The target is acylphosphatase from Paucilactobacillus vaccinostercus.

Target sequence: MKKMKAVKIIASGIVQGVGFRWAVAKKAREFELGGKVRNQANGSVYIEVEGAELVIDEFIDFINQGPIPFAHVKNLQVTTATPQAYHTFYIE

Starting minibinder sequence: GYDVDYKFIEKNGKKYVALMIYHTETLEEPGFYLMDVTGREKAVEELVKKFKNGEITIDEFIEELEKIGKNVKVAKTYEELVKLVKKYLENQ

Predicted structure:
């Protein structure tokens, strides 16, 4: 039985600009994950993501390693969330 | 619609812009630009503002952007972007 997961992620560091949200959304769609990504006023990036647990774990690793060359993820704050039944992954 | 992310990078006394254009709904056909914009940073900022305000089209934006920058390098895929960054930013 496939175990499902929903998380909220706050990424901090050098994470705004140069296609971070694009790279996150593209990988999420490749992984068939639902959710959304947006920039926050304090310079961090906010992500909601839901899908298969092992895929979510792999997605988090992808983000933590820097999903695009200019990104430097200093910290990922991951918290459990309630699934929202997103049809796909959105950039806000 | 199309959106633009960008970040200025200072290296060896020059100011570069790393800029990405992408379609927020489809994520297809991204454009990654790396160019020397030393002394022209404000022109880049004003051009991006015009594009985001709907004052110019994506084609007009690209045309004007390439007039601002020196030694314009373009990548259309993630792999090309990685190679470009390694080649021109060497120790980042």
């Amino acid at each position: 039985m496939k175990k499902m997961k929903a998380v909220k992620i706050i990424a901090s560091g050098i994470v705004q600009g140069v296609g971070f949200r694009w790279a996150v959304a593209k990988k999420a769609r490749e992984f068939e994950l639902g959710g959304k990504v947006r920039n926050q006023a304090n310079g961090s990036v906010y992500i909601e993501v839901e899908g298969a647990e092992l895929v979510i774990d792999e997605f988090i690793d992808f983000i933590n390693q820097g999903p695009i060359p200019f990104a430097h993820v200093k910290n990922l704050q991951v918290t459990t969330a309630t699934p929202q039944a997103y049809h796909t992954f959105y950039i806000e | 619609g199309y959106d633009v992310d960008y970040k200025f990078i200072e290296k060896n006394g020059k100011k570069y812009v790393a800029l990405m254009i992408y379609h927020t709904e489809t994520l297809e056909e991204p454009g990654f630009y790396l160019m020397d914009v030393t002394g022209r940073e404000k022109a880049v900022e004003e051009l991006v503002k015009k594009f985001k305000n709907g004052e110019i089209t994506i084609d007009e934006f690209i045309e004007e952007l390439e007039k601002i920058g020196k030694n314009v390098k373009v990548a259309k895929t993630y792999e090309e972007l990685v190679k470009l960054v390694k080649k021109y930013l060497e120790n980042q």

All structures and binding effects described here are predicted by computation; none is measured.

## Mutant 1

What happens when the starting binder, our first template, takes Lys7Ser, Ala18Glu, Leu27Glu and Leu81Gln?

Prediction: Affinity is lower, and the mutant cannot be placed reliably. In the template, loop residue Leu27 nestles among target Trp22, Ala25, Lys26, Arg29 and Ile91, and Leu81 meets target Pro69. Polar replacements probably suit these hydrophobic contacts poorly, but no single substitution can be blamed.

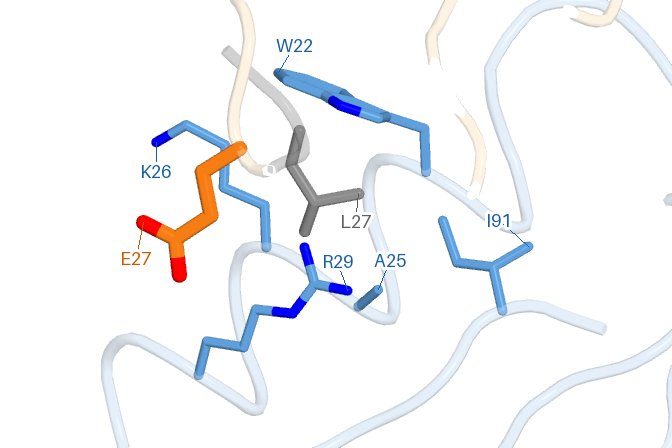
Leu27Glu beside target Trp22, Ala25, Lys26, Arg29 and Ile91, with the old side chain gray, the new one orange and target residues blue. Dashes in these pictures mark polar contacts in a single prediction; the text follows the consensus of the predictions, so the two can differ.

## Mutant 2

How does the binder respond to Asp5Leu in strand 1 with Tyr78Ile in helix 3?

Prediction: The loss is large, and the binding arrangement becomes uncertain. Leucine cannot reproduce Asp5's salt bridge to target Arg21, and isoleucine lacks the ring that Tyr78 lays against target Ile68 and Pro69. Either could matter.

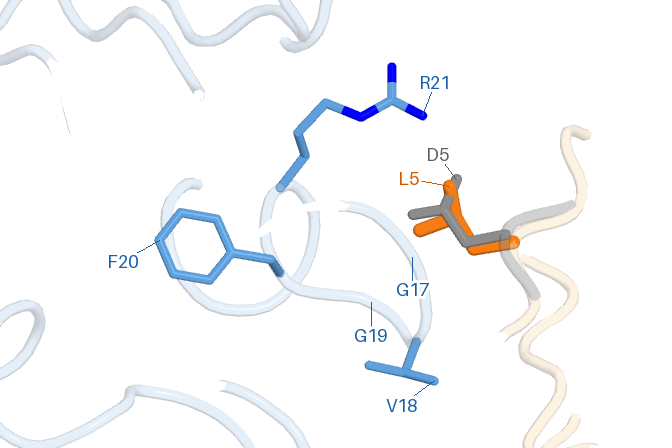
Asp5Leu, laid onto the template's pose, near target Gly17, Gly19 and Arg21.

## Mutant 3

What does Lys7Phe do in strand 1?

Prediction: Binding is much stronger. The lysine only grazes target Ile14 and Val18, whereas phenylalanine settles against target Val18 and Phe70. A nonpolar ring likely covers this greasy patch better than a flexible, charged chain. This mutant becomes the template.

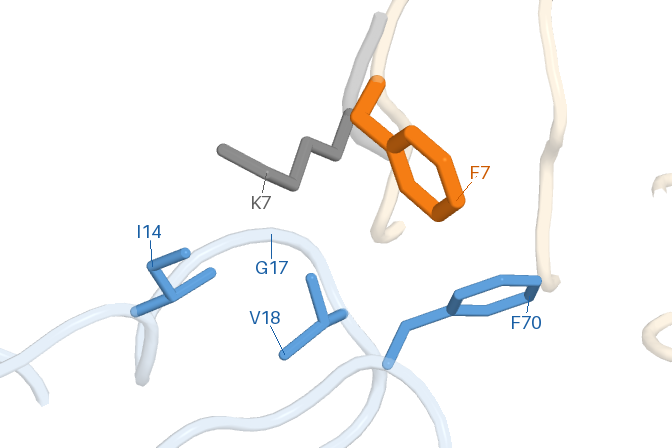
Lys7Phe with target Ile14, Gly17, Val18 and Phe70.

## Mutant 4

Does it matter which isomer sits in the loop, as in Leu27Ile?

Prediction: Affinity is lower. Isoleucine keeps the neighboring contacts but loses both the packing and the backbone hydrogen bond with target Trp22. Binder Met20 also leaves that tryptophan, although binder Glu29 reaches it. Branching close to the backbone may fit this site poorly.

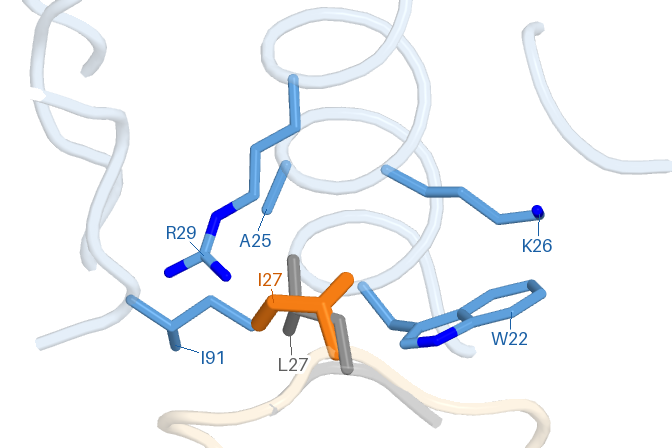
Leu27Ile with target Trp22, Ala25, Lys26, Arg29 and Ile91.

## Mutant 5

What follows from Tyr22Leu, Glu25Asp, Leu81Glu and Val82Ile?

Prediction: Binding is weaker. Binder Tyr22, in strand 2, hydrogen-bonds to target Arg21 and rests against target Trp22 and Ile91; leucine merely brushes the first two. Binder Glu81 gives up target Phe70, while Asp25 and Ile82 preserve their predecessors' contacts. Lost packing at 22 and 81 is the likely cost.

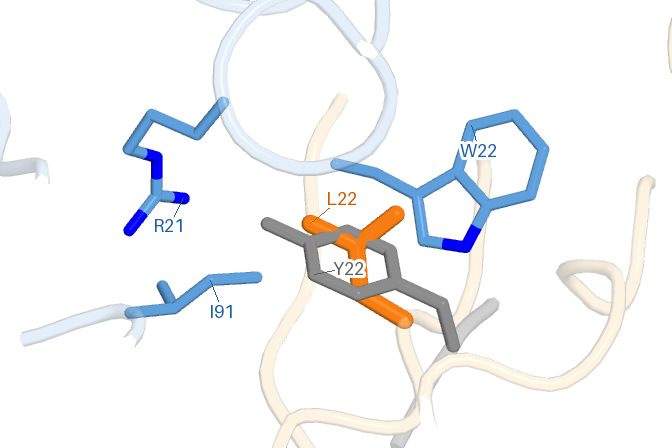
Tyr22Leu with target Arg21, Trp22 and Ile91.

## Mutant 6

Where do Tyr6Ser, Met20Val, Leu27Asp and Pro30Ser take the design?

Prediction: They bring a large loss, with no dependable model of the complex. Binder Met20, Leu27 and Pro30 all touch target Trp22 in the template, so smaller or polar replacements plausibly uncover its ring. Binder Tyr6 bonds to target Gly17 through the backbone, which serine could in principle also do.

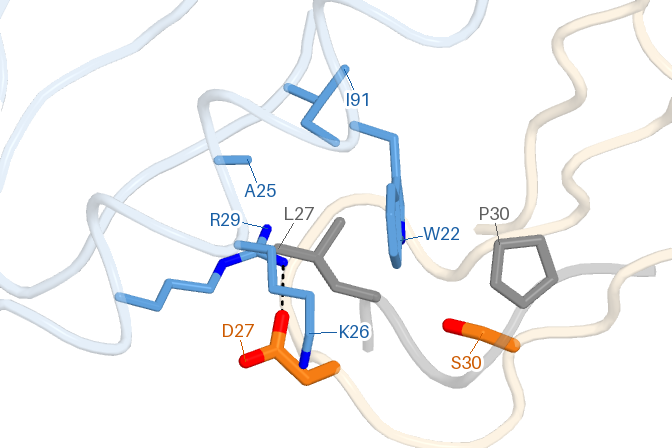
Leu27Asp and Pro30Ser with target Trp22, Ala25, Lys26, Arg29 and Ile91.

## Mutant 7

How does an aromatic ring fare in the loop, with Leu27Tyr?

Prediction: This mutant is inferior by the score. Of leucine's partners, tyrosine retains only target Arg29, and binder Glu25 loses its backbone hydrogen bond to that arginine. The ring seems too bulky to sit where leucine does.

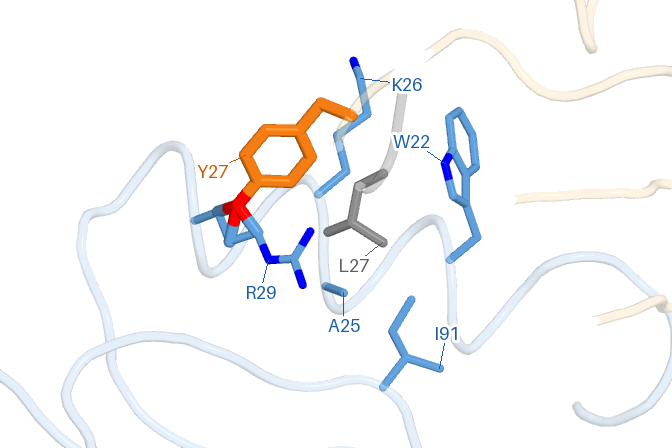
Leu27Tyr with target Trp22, Ala25, Lys26, Arg29 and Ile91.

## Mutant 8

What comes of Asp3Asn, Asp5His, Tyr6Trp and Tyr22Phe?

Prediction: Affinity is far lower, and the binder's position is unresolved. The template holds target Arg21 with salt bridges from Asp3 and Asp5 and a hydrogen bond from Tyr22. The mutant removes all the groups responsible, a plausible cause, though their individual shares are unknown.

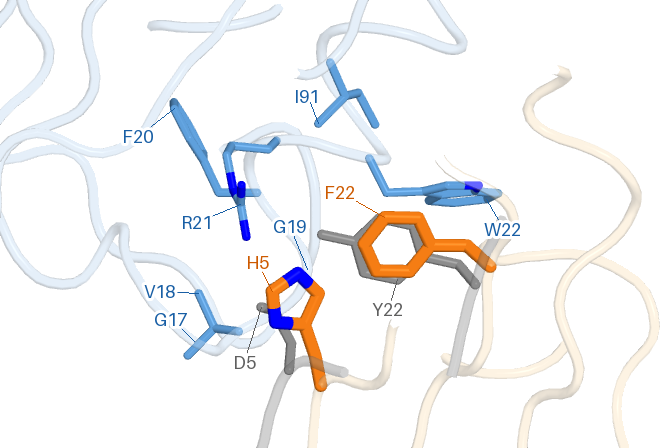
Asp5His and Tyr22Phe near target Gly17, Gly19, Arg21, Trp22 and Ile91.

## Mutant 9

What is the effect of Val82Phe in helix 3?

Prediction: It is tolerated, with essentially no change, and the template stays. Both side chains lie against target Pro69 and Phe70, so the extra bulk apparently fits without adding much. A new backbone hydrogen bond from binder Leu27 to target Lys26 brings no evident benefit.

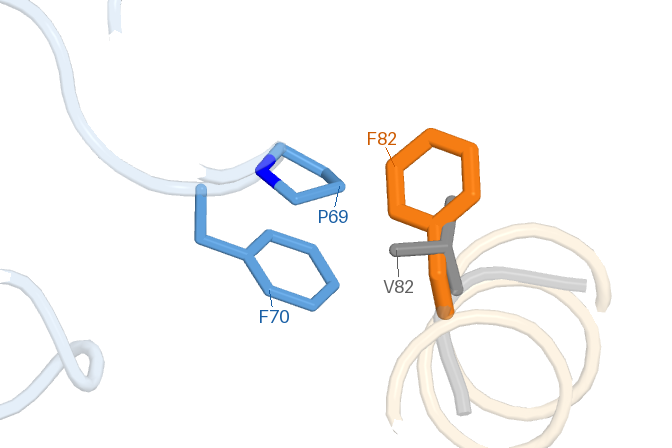
Val82Phe with target Pro69 and Phe70.

## Mutant 10

How does Phe7Ile, trading a ring for a branched chain, compare?

Prediction: Binding is weaker. Phenylalanine presses against target Val18 and Phe70, while isoleucine only skims them and Gly17. Hydrophobicity alone seems insufficient here; reach and shape probably count too.

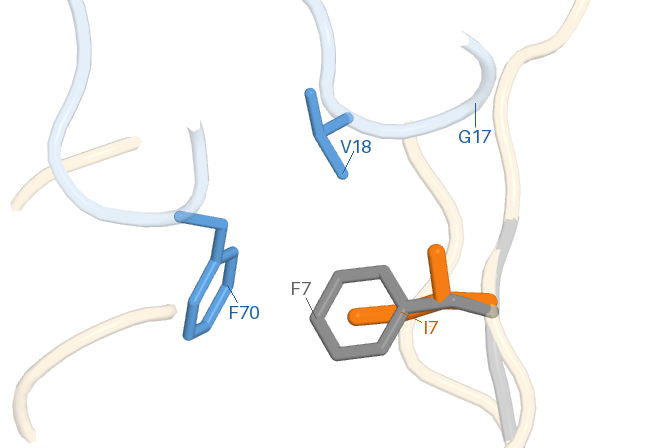
Phe7Ile with target Gly17, Val18 and Phe70.

## Mutant 11

What about Ala18Val in strand 2 with Glu25Asp in the loop?

Prediction: The pair is advantageous and gives the new template. Binder Val18 lightly touches target Phe70, where alanine has no lasting contact, and binder Asp25 keeps the backbone hydrogen bond to target Arg29. Added nonpolar surface may help, but neither substitution is tested alone.

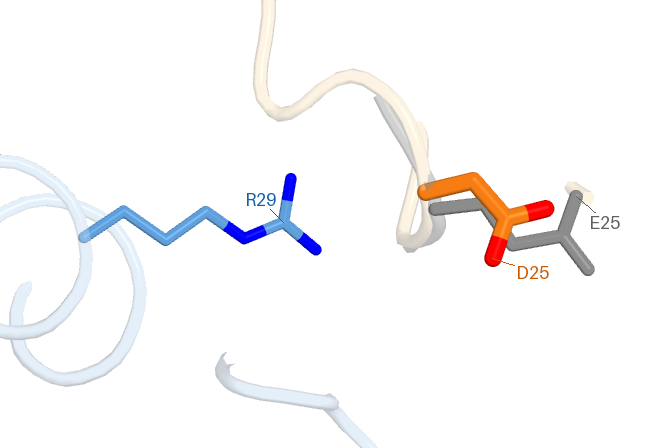
Glu25Asp with target Arg29.

## Mutant 12

Does Lys86Arg in helix 3 make a difference?

Prediction: Affinity is about the same, so the template is kept. The positive charge is conserved, and neither residue holds a contact with the target.

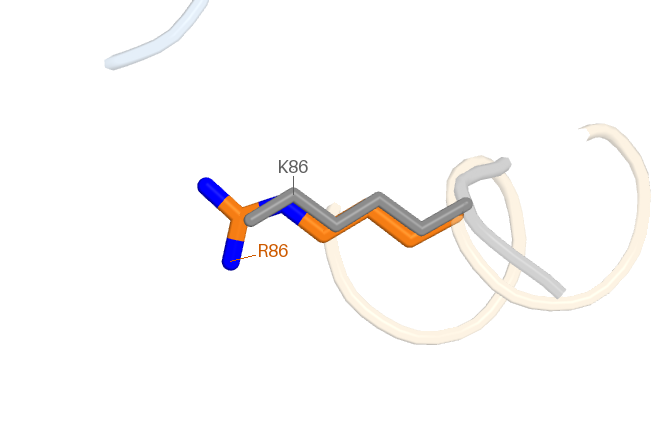
Lys86Arg, with no target residue near enough to draw.

## Mutant 13

How do Tyr6Leu, Leu27Ser, Pro30Asn and Leu81Tyr act together?

Prediction: They are severely damaging. Binder Ser27 hardly reaches target Trp22, Lys26 and Arg29, and Asn30 lets go of that tryptophan. Leu6 and Tyr81 keep the old contacts, but binder Tyr78 and Val82 lose target Phe70. Both hydrophobic patches appear disturbed, despite new contacts from binder Glu29 and Tyr78 to target Trp22.

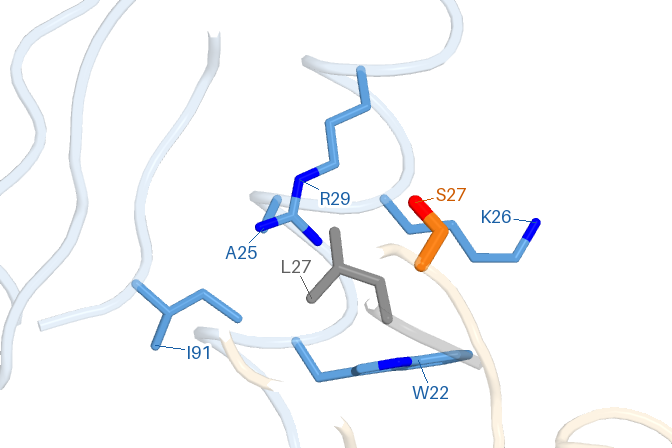
Leu27Ser with target Trp22, Ala25, Lys26, Arg29 and Ile91.

## Mutant 14

What happens when Thr24Val swaps a hydroxyl for a methyl in the loop?

Prediction: Binding is essentially unchanged, and the template stands. These similarly shaped residues both lean on target Ile91, suggesting that the hydroxyl contributes little.

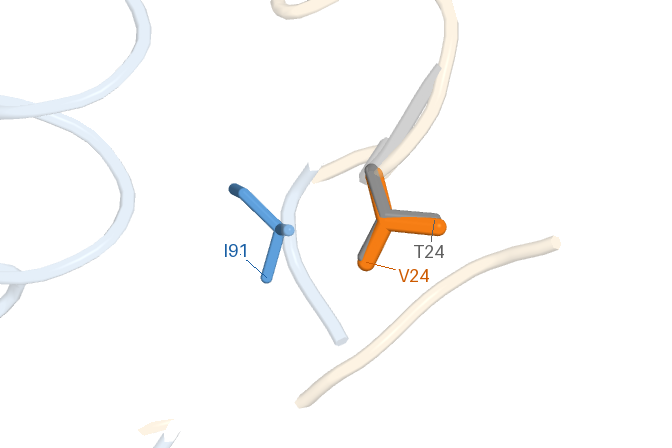
Thr24Val with target Ile91.

## Mutant 15

What do Leu34Phe in strand 3 and Lys87Glu in helix 3 contribute?

Prediction: There is no clear gain or loss, and neither is carried forward. Both positions stay off the target, which may explain why added bulk and a reversed charge pass unnoticed.

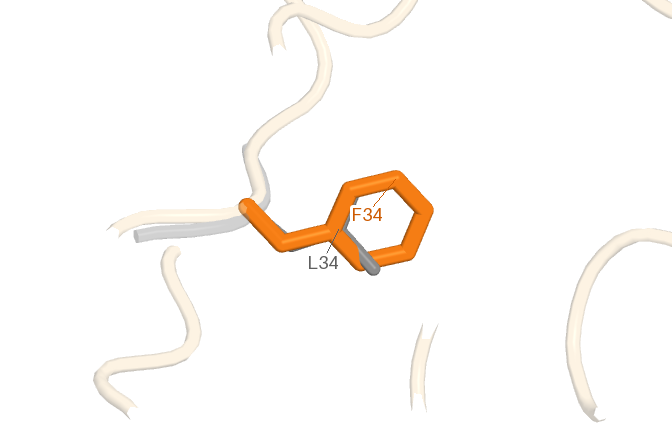
Leu34Phe, with no target residue near enough to draw.

## Mutant 16

How does Phe7Ile behave in the template that carries Val18 and Asp25?

Prediction: Affinity is far lower. Isoleucine now sits against target Gly17 and Val18 but misses Phe70. Both isoleucine mutants thus suggest that spanning target Val18 and Phe70 is what makes phenylalanine useful.

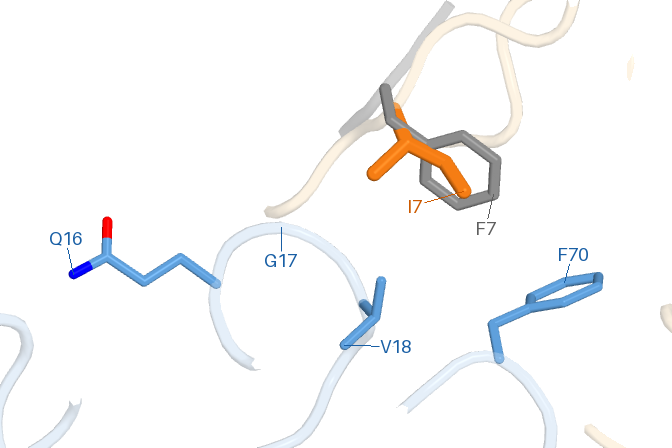
Phe7Ile with target Gln16, Gly17, Val18 and Phe70.

## Mutant 17

What results from combining Tyr22Val with Leu27Tyr?

Prediction: Binding is much weaker. Binder Val22 retains target Trp22 but loses Arg21 and Ile91. Binder Tyr27 again abandons most of leucine's partners, and Asp25 loses its bond to target Arg29. A new hydrogen bond from Tyr27 to target Thr88 evidently does not compensate.

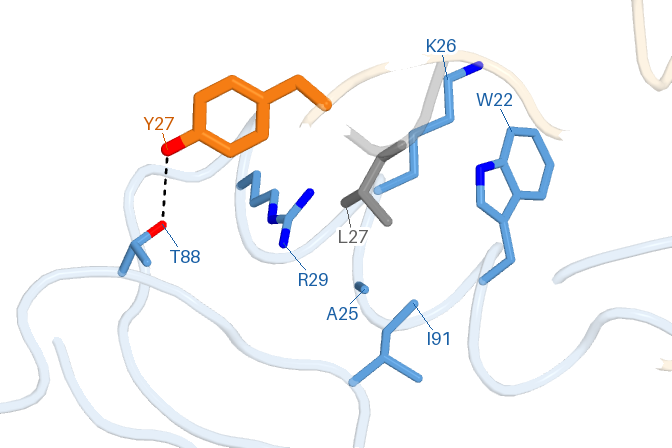
Leu27Tyr with target Trp22, Ala25, Lys26, Arg29, Thr88 and Ile91.

## Mutant 18

What is the effect of Glu10Ser, Tyr22Phe, Lys86Arg and Gln92Asn?

Prediction: Affinity is higher, and this mutant becomes the template. Binder Phe22 forfeits the hydrogen bond to target Arg21 but keeps its ring against target Trp22 and Ile91. Binder Arg86 grazes target Pro69, while Ser10 and Asn92 stay clear.

Elsewhere, binder Val18 closes onto target Phe70, Glu29 engages target Trp22 as Pro30 leaves it, and binder Lys52 no longer crowds the like-charged target Arg21. No one substitution earns the credit. Since Tyr22Phe is accommodated here, the loss in mutant 8 more likely involves its other substitutions.

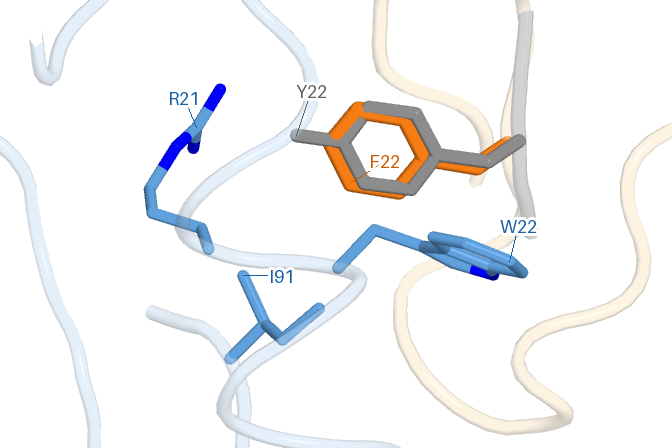
Tyr22Phe with target Arg21, Trp22 and Ile91.

## What the predictions favor

Mutant 18 is the best design overall, with a confidently modelled interface and far stronger predicted binding than the start. It carries Lys7Phe, Glu10Ser, Ala18Val, Tyr22Phe, Glu25Asp, Lys86Arg and Gln92Asn.

Final sequence: GYDVDYFFISKNGKKYVVLMIFHTDTLEEPGFYLMDVTGREKAVEELVKKFKNGEITIDEFIEELEKIGKNVKVAKTYEELVKLVRKYLENN

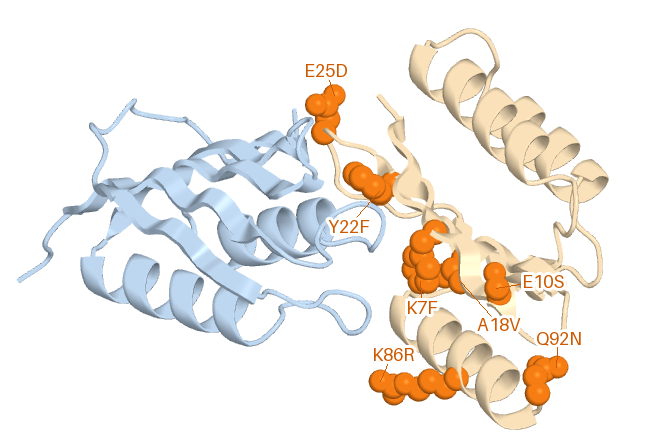
The final complex, target pale blue and binder pale orange, with side chains that differ from the start as orange spheres.

The predictions favor covering two hydrophobic patches. Around target Val18, Pro69 and Phe70, the clearest preference is phenylalanine at binder position 7, supported by Tyr78 and nonpolar side chains at 18, 81, 82 and 85. Around target Trp22 and Ile91, they favor leucine at binder position 27 and an aromatic ring at 22, with Met20 alongside.

The favored designs also keep binder Asp3 and Asp5 paired with target Arg21, and backbone hydrogen bonds from binder positions 6 and 25 to target Gly17 and Arg29.

Avoid isoleucine at binder position 7, and isoleucine or tyrosine at 27. On the less direct evidence of combined substitutions, also avoid polar residues at 27, aliphatic residues at 22 and removing the acids that face target Arg21.